The target is a polyketide cyclase from Alphaproteobacteria, possibly a single domain of the full protein, and the binder is a nanobody (VHH).

Target sequence: MSDSIAVHGSFTIERRYPTTPSKVFAACANPSLKRSWFADSDTHEVETYESDFRIGGAERLTYRFGPSSPFPGAELTNEGVYHDIVDQRRIVTSARMALQGKPISVALETIEIAGAGEETSLTCTFQGVFFEGADGPAMREQGWHDLLDRLGRALAS

Starting nanobody: DVQLVESGGGSVQAGGSLRLSCAASGRTLRIVQVAWFRQAPGKEREFVVAILWKFGATSYADSVKGRFTISVDNAKDTVYLQMNSLKPEDTAVYYCAANERVNLYSNDYDYWGLGTQVTVSS

In silico complex, binder last:
């Protein structure tokens, strides 16, 4: 028997943004706004970003790593489905990530939004399984920290 | 609990060829990313080539592209580096390195071999 074992991991990240719940929600709901923080990056080139923002709708992202990566041109795909949407409060997505066409993880991703005075609190909860050779929970969590920092910059502009 | 042993180093004249081997032992079923690095005296260690052998991707440094070829033998848990058209500037200690998790962001590796010397004379 192979000693390959799936790795399970979960994490929760909280951010507070100096803006309204409706603007934070729109940055997650509107495909062009979400692309700007979720997909676009200085470290890779986006080939495809599509989002059908409705319960049962698909979210698709394909990108390739840039020249500073140890593997320039390596392709990552993220294919998701929206399972729950509560206006300005919650978005629940399942997502499968693949590297070079081979699946590396499946996860449930929950974004929760709440007003907090003049600010808005966003909580991201990730619950996933990582297949053999995948990046793993620690690297994935750092990736989400980076994404949520980019969201903050997008909301400020 | 993964060990890497390089072999196949030696001396050749410029224009010659060598094949390096990196034999892995221990829990090798989890290795998915292997690279060769080299270090010449007085210089920093530099990247040569890497392979995501379970995902089918390779990456070569520009200085070796077209001359060096990485390959794998899954049955022997061994990675090879075929080095053709060798030049004196290829003279270095060559190190094999491996990861059990893909790292597409940096050249940090968990396991390293002790290295094998390659010397190319004019």
């Amino acid at each position: 028997m192979s000693d390959s074992i799936a790795v399970h991991g979960s994490f929760t990240i909280e951010r507070r943004y100096p803006t309204t719940p409706s603007k934070v929600f729109a940055a997650c709901a509107n495909p062009s706004l979400k692309r700007s923080w979720f997909a676009d990056s200085d470290t890779h080139e986006v080939e495809t970003y599509e989002s059908d923002f409705r319960i049962g709708g698909a979210e698709r992202l394909t990108y390739r790593f840039g020249p500073s990566s140890p593997f320039p041109g390596a392709e990552l795909t993220n294919e998701g489905v929206y399972h729950d949407i509560v206006d300005q409060r919650r978005i629940v997505t399942s997502a499968r990530m693949a590297l070079q066409g081979k699946p590396i993880s499946v996860a449930l991703e929950t974004i929760e939004i709440a007003g907090a005075g003049e600010e808005t609190s966003l909580t991201c909860t990730f619950q996933g399984v990582f297949f053999e050779g995948a990046d793993g929970p620690a690297m994935r969590e750092q990736g989400w920290h980076d994404l949520l920092d980019r969201l903050g910059r997008a909301l400020a502009s | 609990d993964v060990q890497l042993v390089e072999s196949g180093g030696g001396s050749v004249q410029a224009g010659g060829s060598l094949r390096l081997s990196c034999a892995a032992s221990g829990r090798t079923l989890r290795i998915v990313q292997v690279a060769w690095f080299r270090q010449a005296p007085g210089k920093e260690r530099e990247f040569v080539v890497a392979i995501l052998w379970k995902f089918g991707a390779t990456s070569y440094a520009d200085s070796v592209k077209g001359r060096f070829t990485i390959s794998v033998d899954n049955a022997k848990d061994t990675v090879y580096l075929q080095m053709n058209s060798l030049k004196p500037e290829d003279t270095a200690v060559y190190y094999c390195a491996a990861n059990e998790r893909v790292n597409l962001y940096s050249n940090d590796y968990d396991y390293w071999g002790l290295g094998t010397q390659v010397t190319v004379s004019s």

The site on the target combines strand residues (Y63, F65, L99, K102, I104), loops (S68 to P72, Q100, E132 to G136) and M139 on a helix, with the N-terminus at one edge. Numbering is sequential along each chain, without any antibody scheme.

All the structures and binding outcomes here are computed predictions, not measurements. Every mutation is in the nanobody, and each mutant is built on and compared with the incumbent, the best design so far.

## Mutant 1: L29Q/F55L/L104Y

Computed for L29Q/F55L/L104Y: much weaker binding to the target. In the starting nanobody, L29 in CDR1 rests against target D3, and F55 in CDR2 lies across target L99, Q100, K102 and I104. L104 in CDR3 packs against target F65, F71 and L99, while its backbone hydrogen bonds to target S69.

The mutant has no reliable pose, so its contacts can't be read. Shrinking one hydrophobic side chain and enlarging another could each spoil the fit, but these mutations can't be judged separately here.

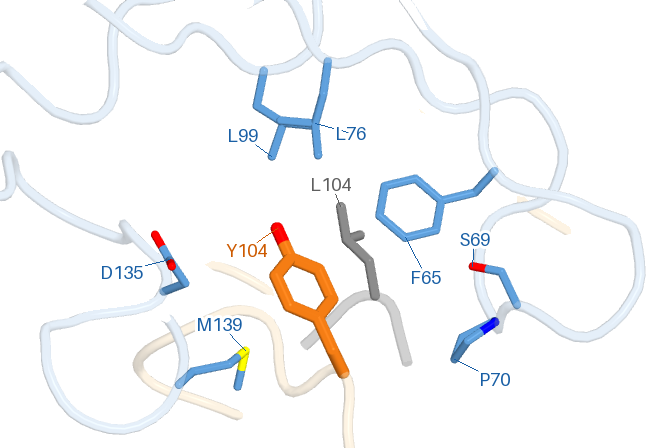
L104Y laid onto the earlier pose near target F65, S69 and L99, with the old side chain gray, the new one orange and target residues blue. The close-ups each come from a single predicted structure, whose polar contacts are dashed; the text goes by what most predictions agree on, which may be fewer bonds.

## Mutant 2: L29H/L104N

L29H/L104N on the binder: predicted binding far down against the incumbent. Again the pose is too uncertain to interpret. Asparagine is roughly leucine's size, but it would bring a polar amide up to target F65, F71 and L99, which offer it little hydrogen bonding. That is a plausible cost, though losing the binder's L29 contact with target D3 may also matter.

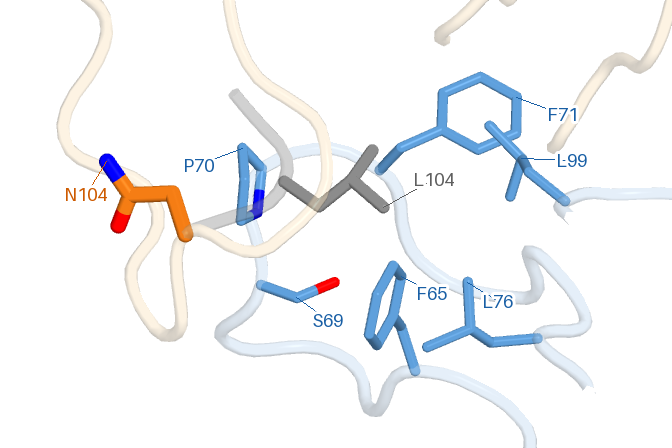
L104N beside target F65, F71 and L99.

## Mutant 3: F55L/V102G

Grafting F55L/V102G onto the incumbent is predicted to loosen its grip greatly. Binder V102 in CDR3 packs against target L99 and A134 and makes a backbone-to-backbone hydrogen bond with target G133. Glycine could keep that bond in principle, but it has no side chain to pack and makes the loop floppier. With binder F55 trimmed too, both CDRs offer target L99 less surface. No dependable pose emerges to check this against.

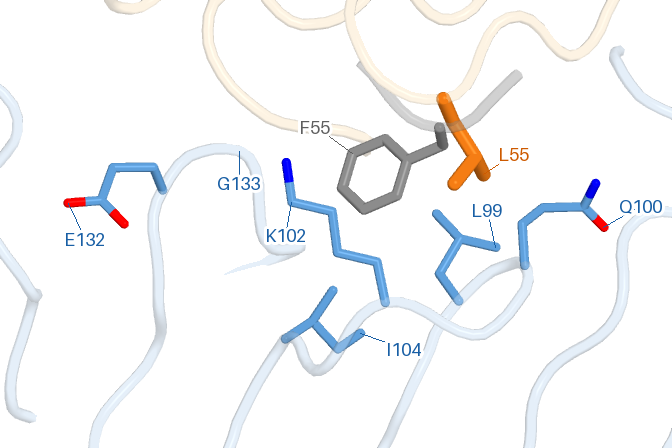
F55L laid onto the earlier pose, with target L99, Q100, K102 and I104.

## Mutant 4: L52I

Computed for L52I: weaker binding to the target. Binder L52 in CDR2 sits against target F71. Isoleucine keeps that contact and also reaches target L99, but the neighbors pay: binder F55 loses target L99 and Q100, and binder Q33 loses F71. New contacts from binder F47 and S59 to target P72, and from binder T58 to target Q100, evidently don't compensate. The two side chains have the same volume, so shape is the likely issue, since isoleucine branches right beside the backbone.

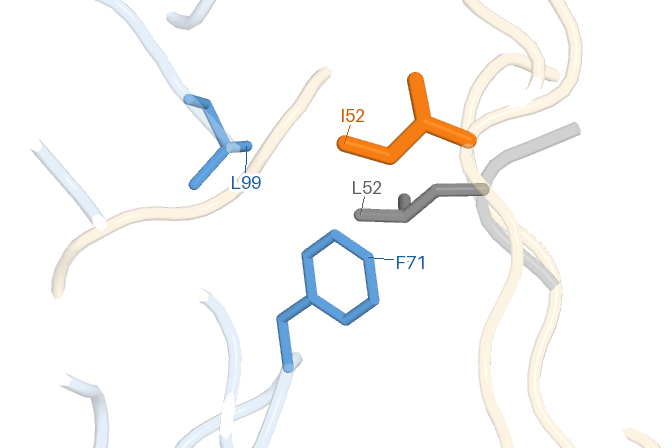
L52I next to target F71 and L99.

## Mutant 5: L52F

L52F on the binder: predicted binding sharply down against the incumbent. An aromatic ring beside target F71 sounds attractive, and it does touch both F71 and L99. However, the pose shifts, with the same trade seen for isoleucine: the binder gains contacts at target P72, while its F55 comes off target L99 and Q100 and its Q33 off F71. The ring probably takes up room that the surrounding interface needs.

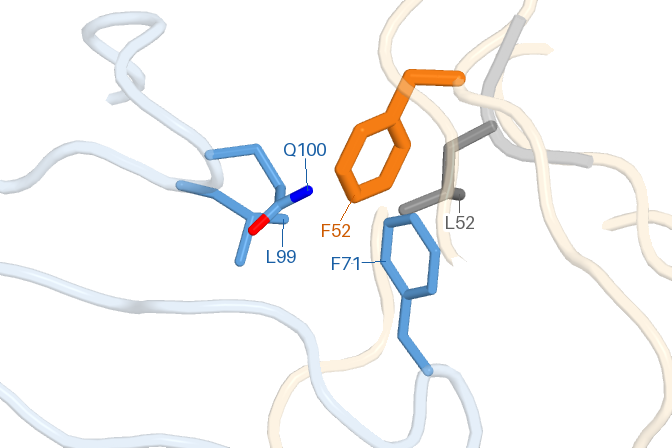
L52F with target F71, L99 and Q100.

## Mutant 6: G56D

Grafting G56D onto the incumbent is predicted to improve its grip. Binder G56 in CDR2 only grazes target Q100. Aspartate forms a salt bridge with target K102, and its backbone hydrogen bonds to Q100. The likely benefit is that a nearly idle position now pairs a negative charge with a nearby lysine. This mutant becomes the incumbent.

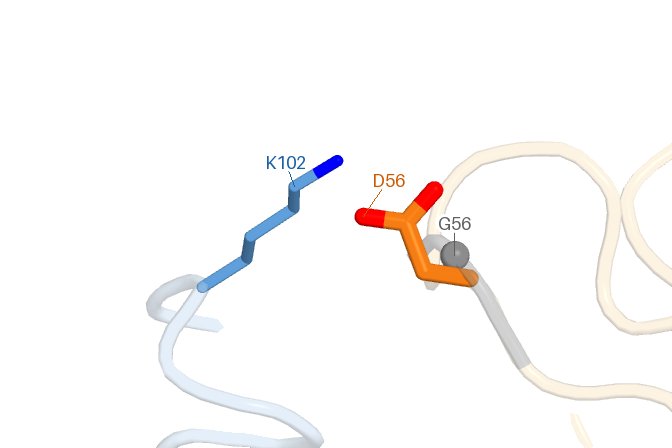
G56D beside target K102.

## Mutant 7: F55L

Computed for F55L, this time alone: much weaker binding to the target. The phenylalanine spans target L99, Q100, K102 and I104, whereas leucine holds only K102, through packing and a backbone hydrogen bond. The pose shifts, and binder D56 loses both its salt bridge and its hydrogen bond.

The broad ring seems to cover this patch and position the rest of CDR2 as well. F55L may therefore account for much of the loss in mutants 1 and 3, though that doesn't clear the other mutations.

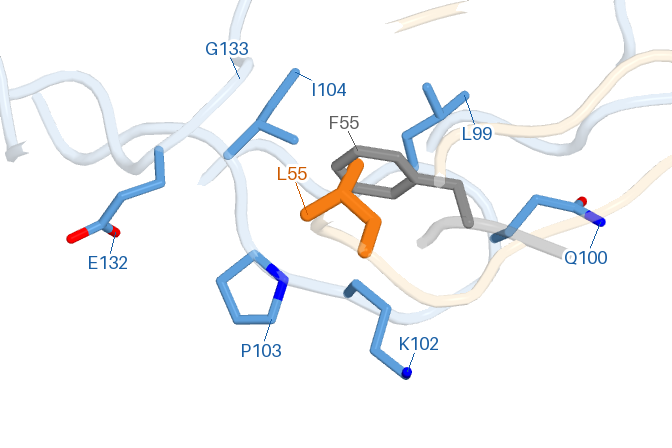
F55L against target L99, Q100, K102 and I104.

## Mutant 8: L52I/R101V/L104P

L52I/R101V/L104P on the binder: predicted binding far down against the incumbent. No trustworthy pose comes out, and there are several suspects. L52I was already unfavorable alone. R101V removes a long, positive CDR3 side chain that lies against target D135. L104P replaces the leucine touching target F65, F71 and L99 with a residue that constrains the backbone and lacks an amide hydrogen, which could also disturb the bond to target S69.

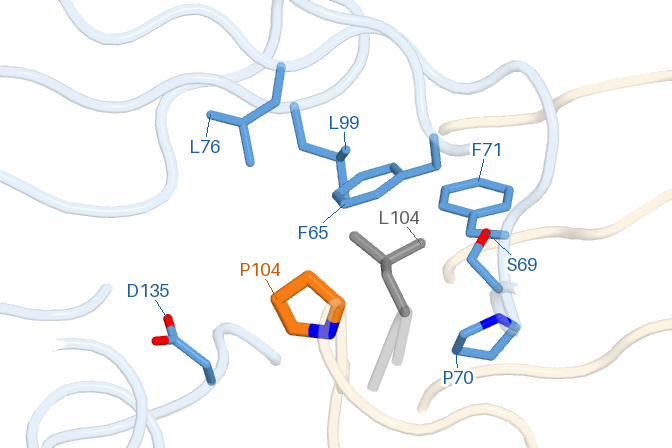
L104P among target F65, S69, F71 and L99.

## Mutant 9: S59I

Grafting S59I onto the incumbent is predicted to loosen its grip. Binder S59 in CDR2 hydrogen bonds to the backbone of target P70 and packs against F71. Isoleucine has no polar group to make that bond, and in a shifted pose it lies against target A74 and Q100 instead. Binder F47 picks up target F71 and P72, but binder A50 loses F71 and binder F55 loses L99. The serine's hydrogen bond probably helps keep this target loop in register.

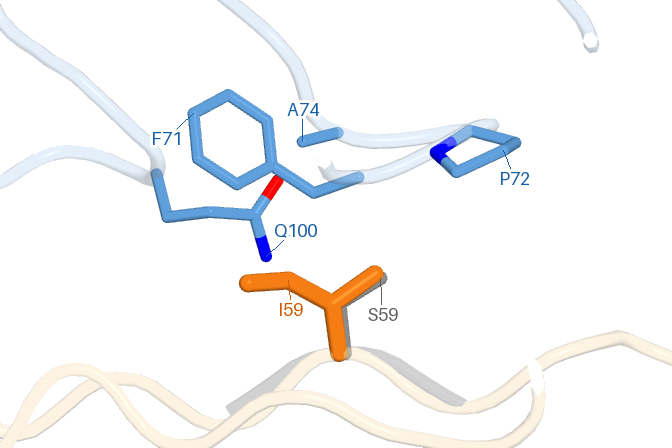
S59I with the old binder laid onto the new pose, near target F71, P72, A74 and Q100.

## Mutant 10: L52A/N107F

Computed for L52A/N107F: tighter binding to the target. Alanine at binder position 52 still touches target F71, with far less bulk. In CDR3, N107 contacts target P70, and phenylalanine extends that to S69. Binder F55 also gains target G133, and binder Y105 gains M139, while binder K54 and V102 lose contacts with target K102 and D135, respectively.

Aromatic rings pack well on proline, and a smaller residue 52 may let the binder settle in. Either mutation could be responsible, and both carry forward in the new incumbent.

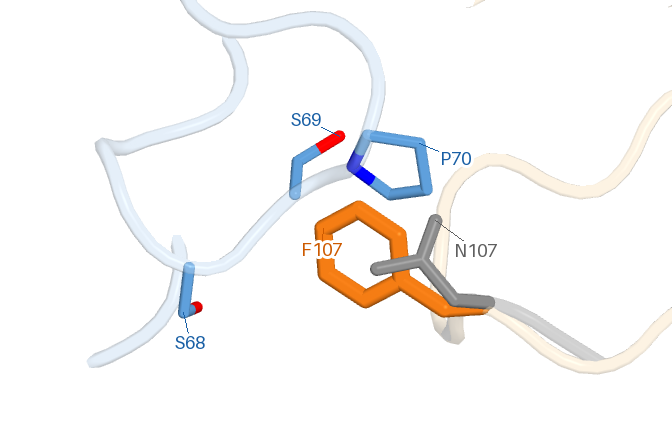
N107F alongside target S68, S69 and P70.

## Mutant 11: I51N/A57E

I51N/A57E on the binder: predicted binding steeply down against the incumbent. Both positions are in CDR2. I51 only brushes target F71, and asparagine makes no stable contact. A57 packs on F71, whereas glutamate ends up against target A74. Binder A50 also loses F71, and the hydrogen bond from binder S59 moves from target P70 to P72.

A charged side chain may be a poor neighbor for the F71 ring. Alternatively, I51 may support the nanobody's own fold, and this pair can't distinguish the two explanations.

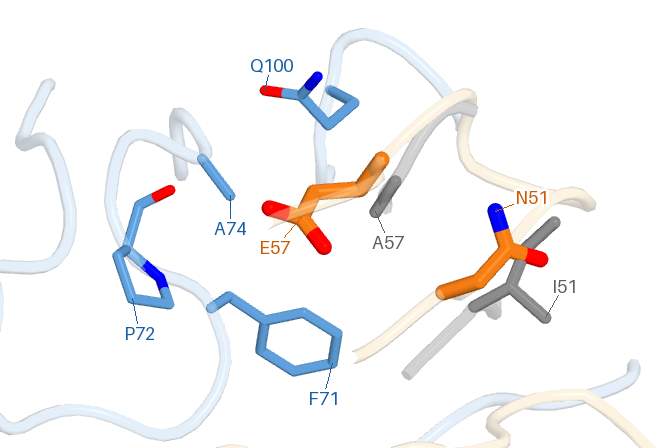
I51N and A57E near target F71, P72, A74 and Q100.

## Mutant 12: A52V

Grafting A52V onto the incumbent is predicted to loosen its grip greatly. Valine touches target F71 just as alanine does, so the direct contact doesn't explain the size of the drop. Elsewhere, binder F55 loses target G133, binder R101 loses G136 and binder V102 loses L99, despite gains such as a salt bridge from binder R30 to target D3. Together with isoleucine and phenylalanine, this suggests a cramped position that dislikes both large rings and branching near the backbone.

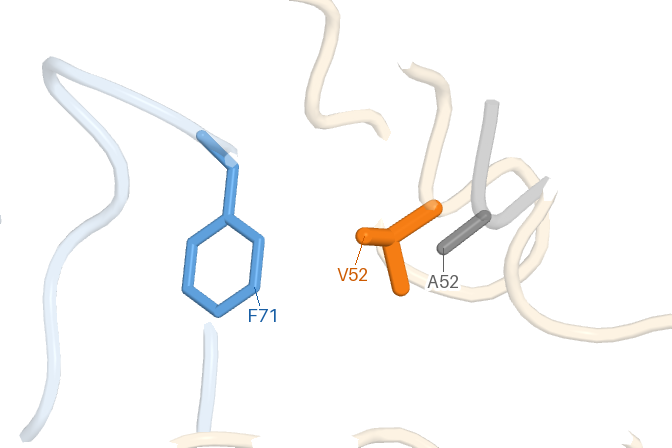
A52V against target F71.

## Mutant 13: A52L/A57S/F107N

Computed for A52L/A57S/F107N: weaker binding to the target. This undoes mutant 10 and adds a serine. Binder L52 still contacts target F71, but N107 keeps only target P70, and S57 barely reaches F71 and Q100. The contacts of binder F55 with target G133 and binder Y105 with M139 disappear, as does the D56 salt bridge to target K102. That supports the A52 and F107 pairing, although A57S may share the blame.

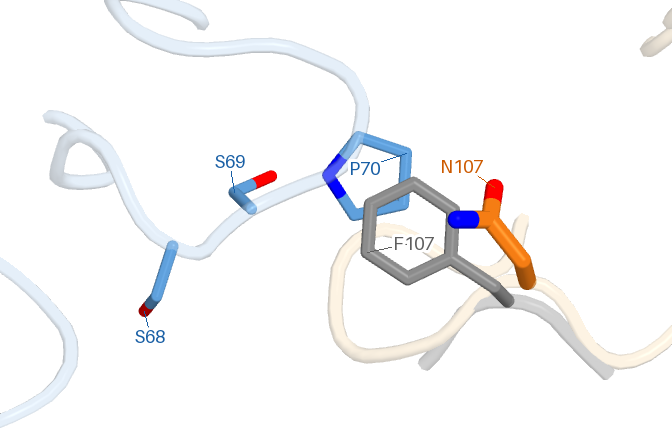
F107N with target S68, S69 and P70.

## Mutant 14: W53E/D56G/S59N

W53E/D56G/S59N on the binder: predicted binding up against the incumbent. Position 53 makes no lasting target contact as either tryptophan or glutamate. Returning position 56 to glycine gives up the salt bridge to target K102 and the hydrogen bond to Q100. Binder N59 keeps the hydrogen bond to the target P70 backbone and packs along P70, F71 and P72, where serine packed only on F71.

S59N has the most visible advantage, since it adds surface while keeping the polar group that isoleucine lacked. It isn't tested alone, though, and W53E could act indirectly. All three mutations carry forward.

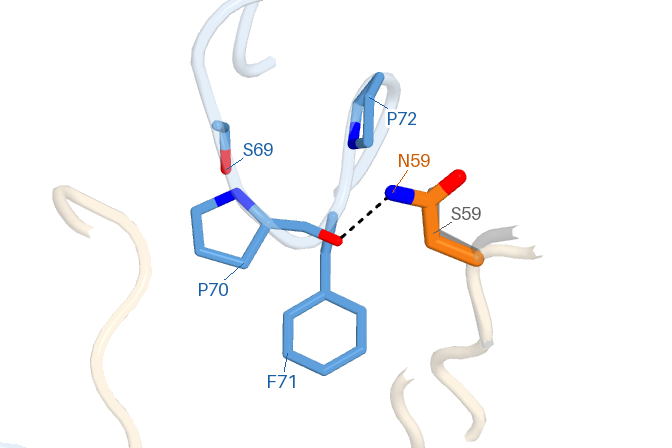
S59N along target P70, F71 and P72.

## Mutant 15: R30T

Grafting R30T onto the incumbent leaves its predicted grip about the same. Binder R30 in CDR1 hydrogen bonds to target S4, while the shorter threonine only skims target S2 and D3. A bond at the exposed, probably mobile N-terminus seems to be worth little. The incumbent stays, keeping R30.

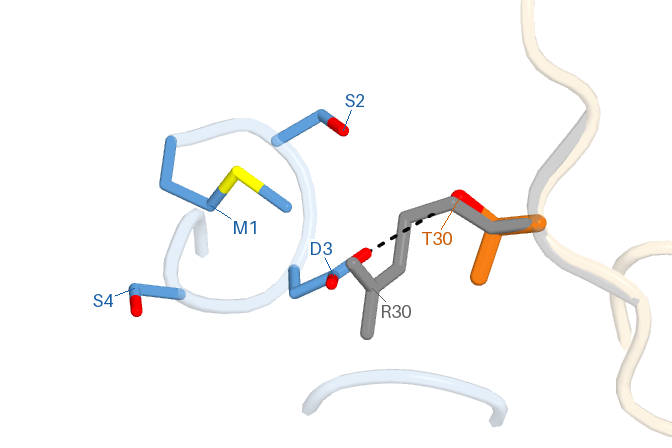
R30T near target S2, D3 and S4.

## What this target wants

The best design overall is mutant 14, which differs from the start by L52A/W53E/S59N/N107F. It is predicted to bind far better than the starting nanobody, with a confidently modelled interface.

Final nanobody: DVQLVESGGGSVQAGGSLRLSCAASGRTLRIVQVAWFRQAPGKEREFVVAIAEKFGATNYADSVKGRFTISVDNAKDTVYLQMNSLKPEDTAVYYCAANERVNLYSFDYDYWGLGTQVTVSS

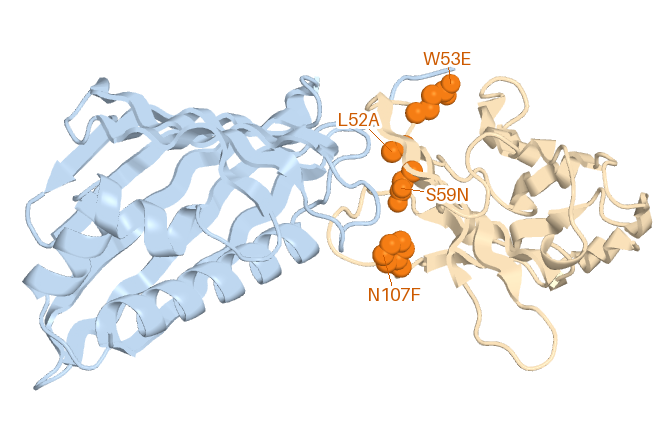
The whole final complex, with the target pale blue, the binder pale orange and side chains that differ from the start as orange spheres.

The predictions favor a binder that closely surrounds target F71 and covers L99. In CDR2, that means alanines at 50, 52 and 57 against F71, and a broad aromatic at 55 across target L99, K102, I104 and G133. Position 59 favors a polar side chain that can hydrogen bond to the target P70 backbone, with asparagine in the best design.

In CDR3, the favored design has hydrophobic V102 and L104 against target L99, backbone hydrogen bonds from them to target G133 and S69, and F107 on target S69 and P70. These positions were only ever mutated alongside others, so their individual weight is less certain.

Peripheral polar contacts look negotiable: binder D56 helps in one background but is absent from the best design, and R30 can be swapped for threonine with little predicted effect. The clearest things to avoid are valine, isoleucine or phenylalanine at binder position 52, leucine at 55 and isoleucine at 59. Each makes contacts of its own, but is predicted to weaken binding as the neighboring residues lose theirs.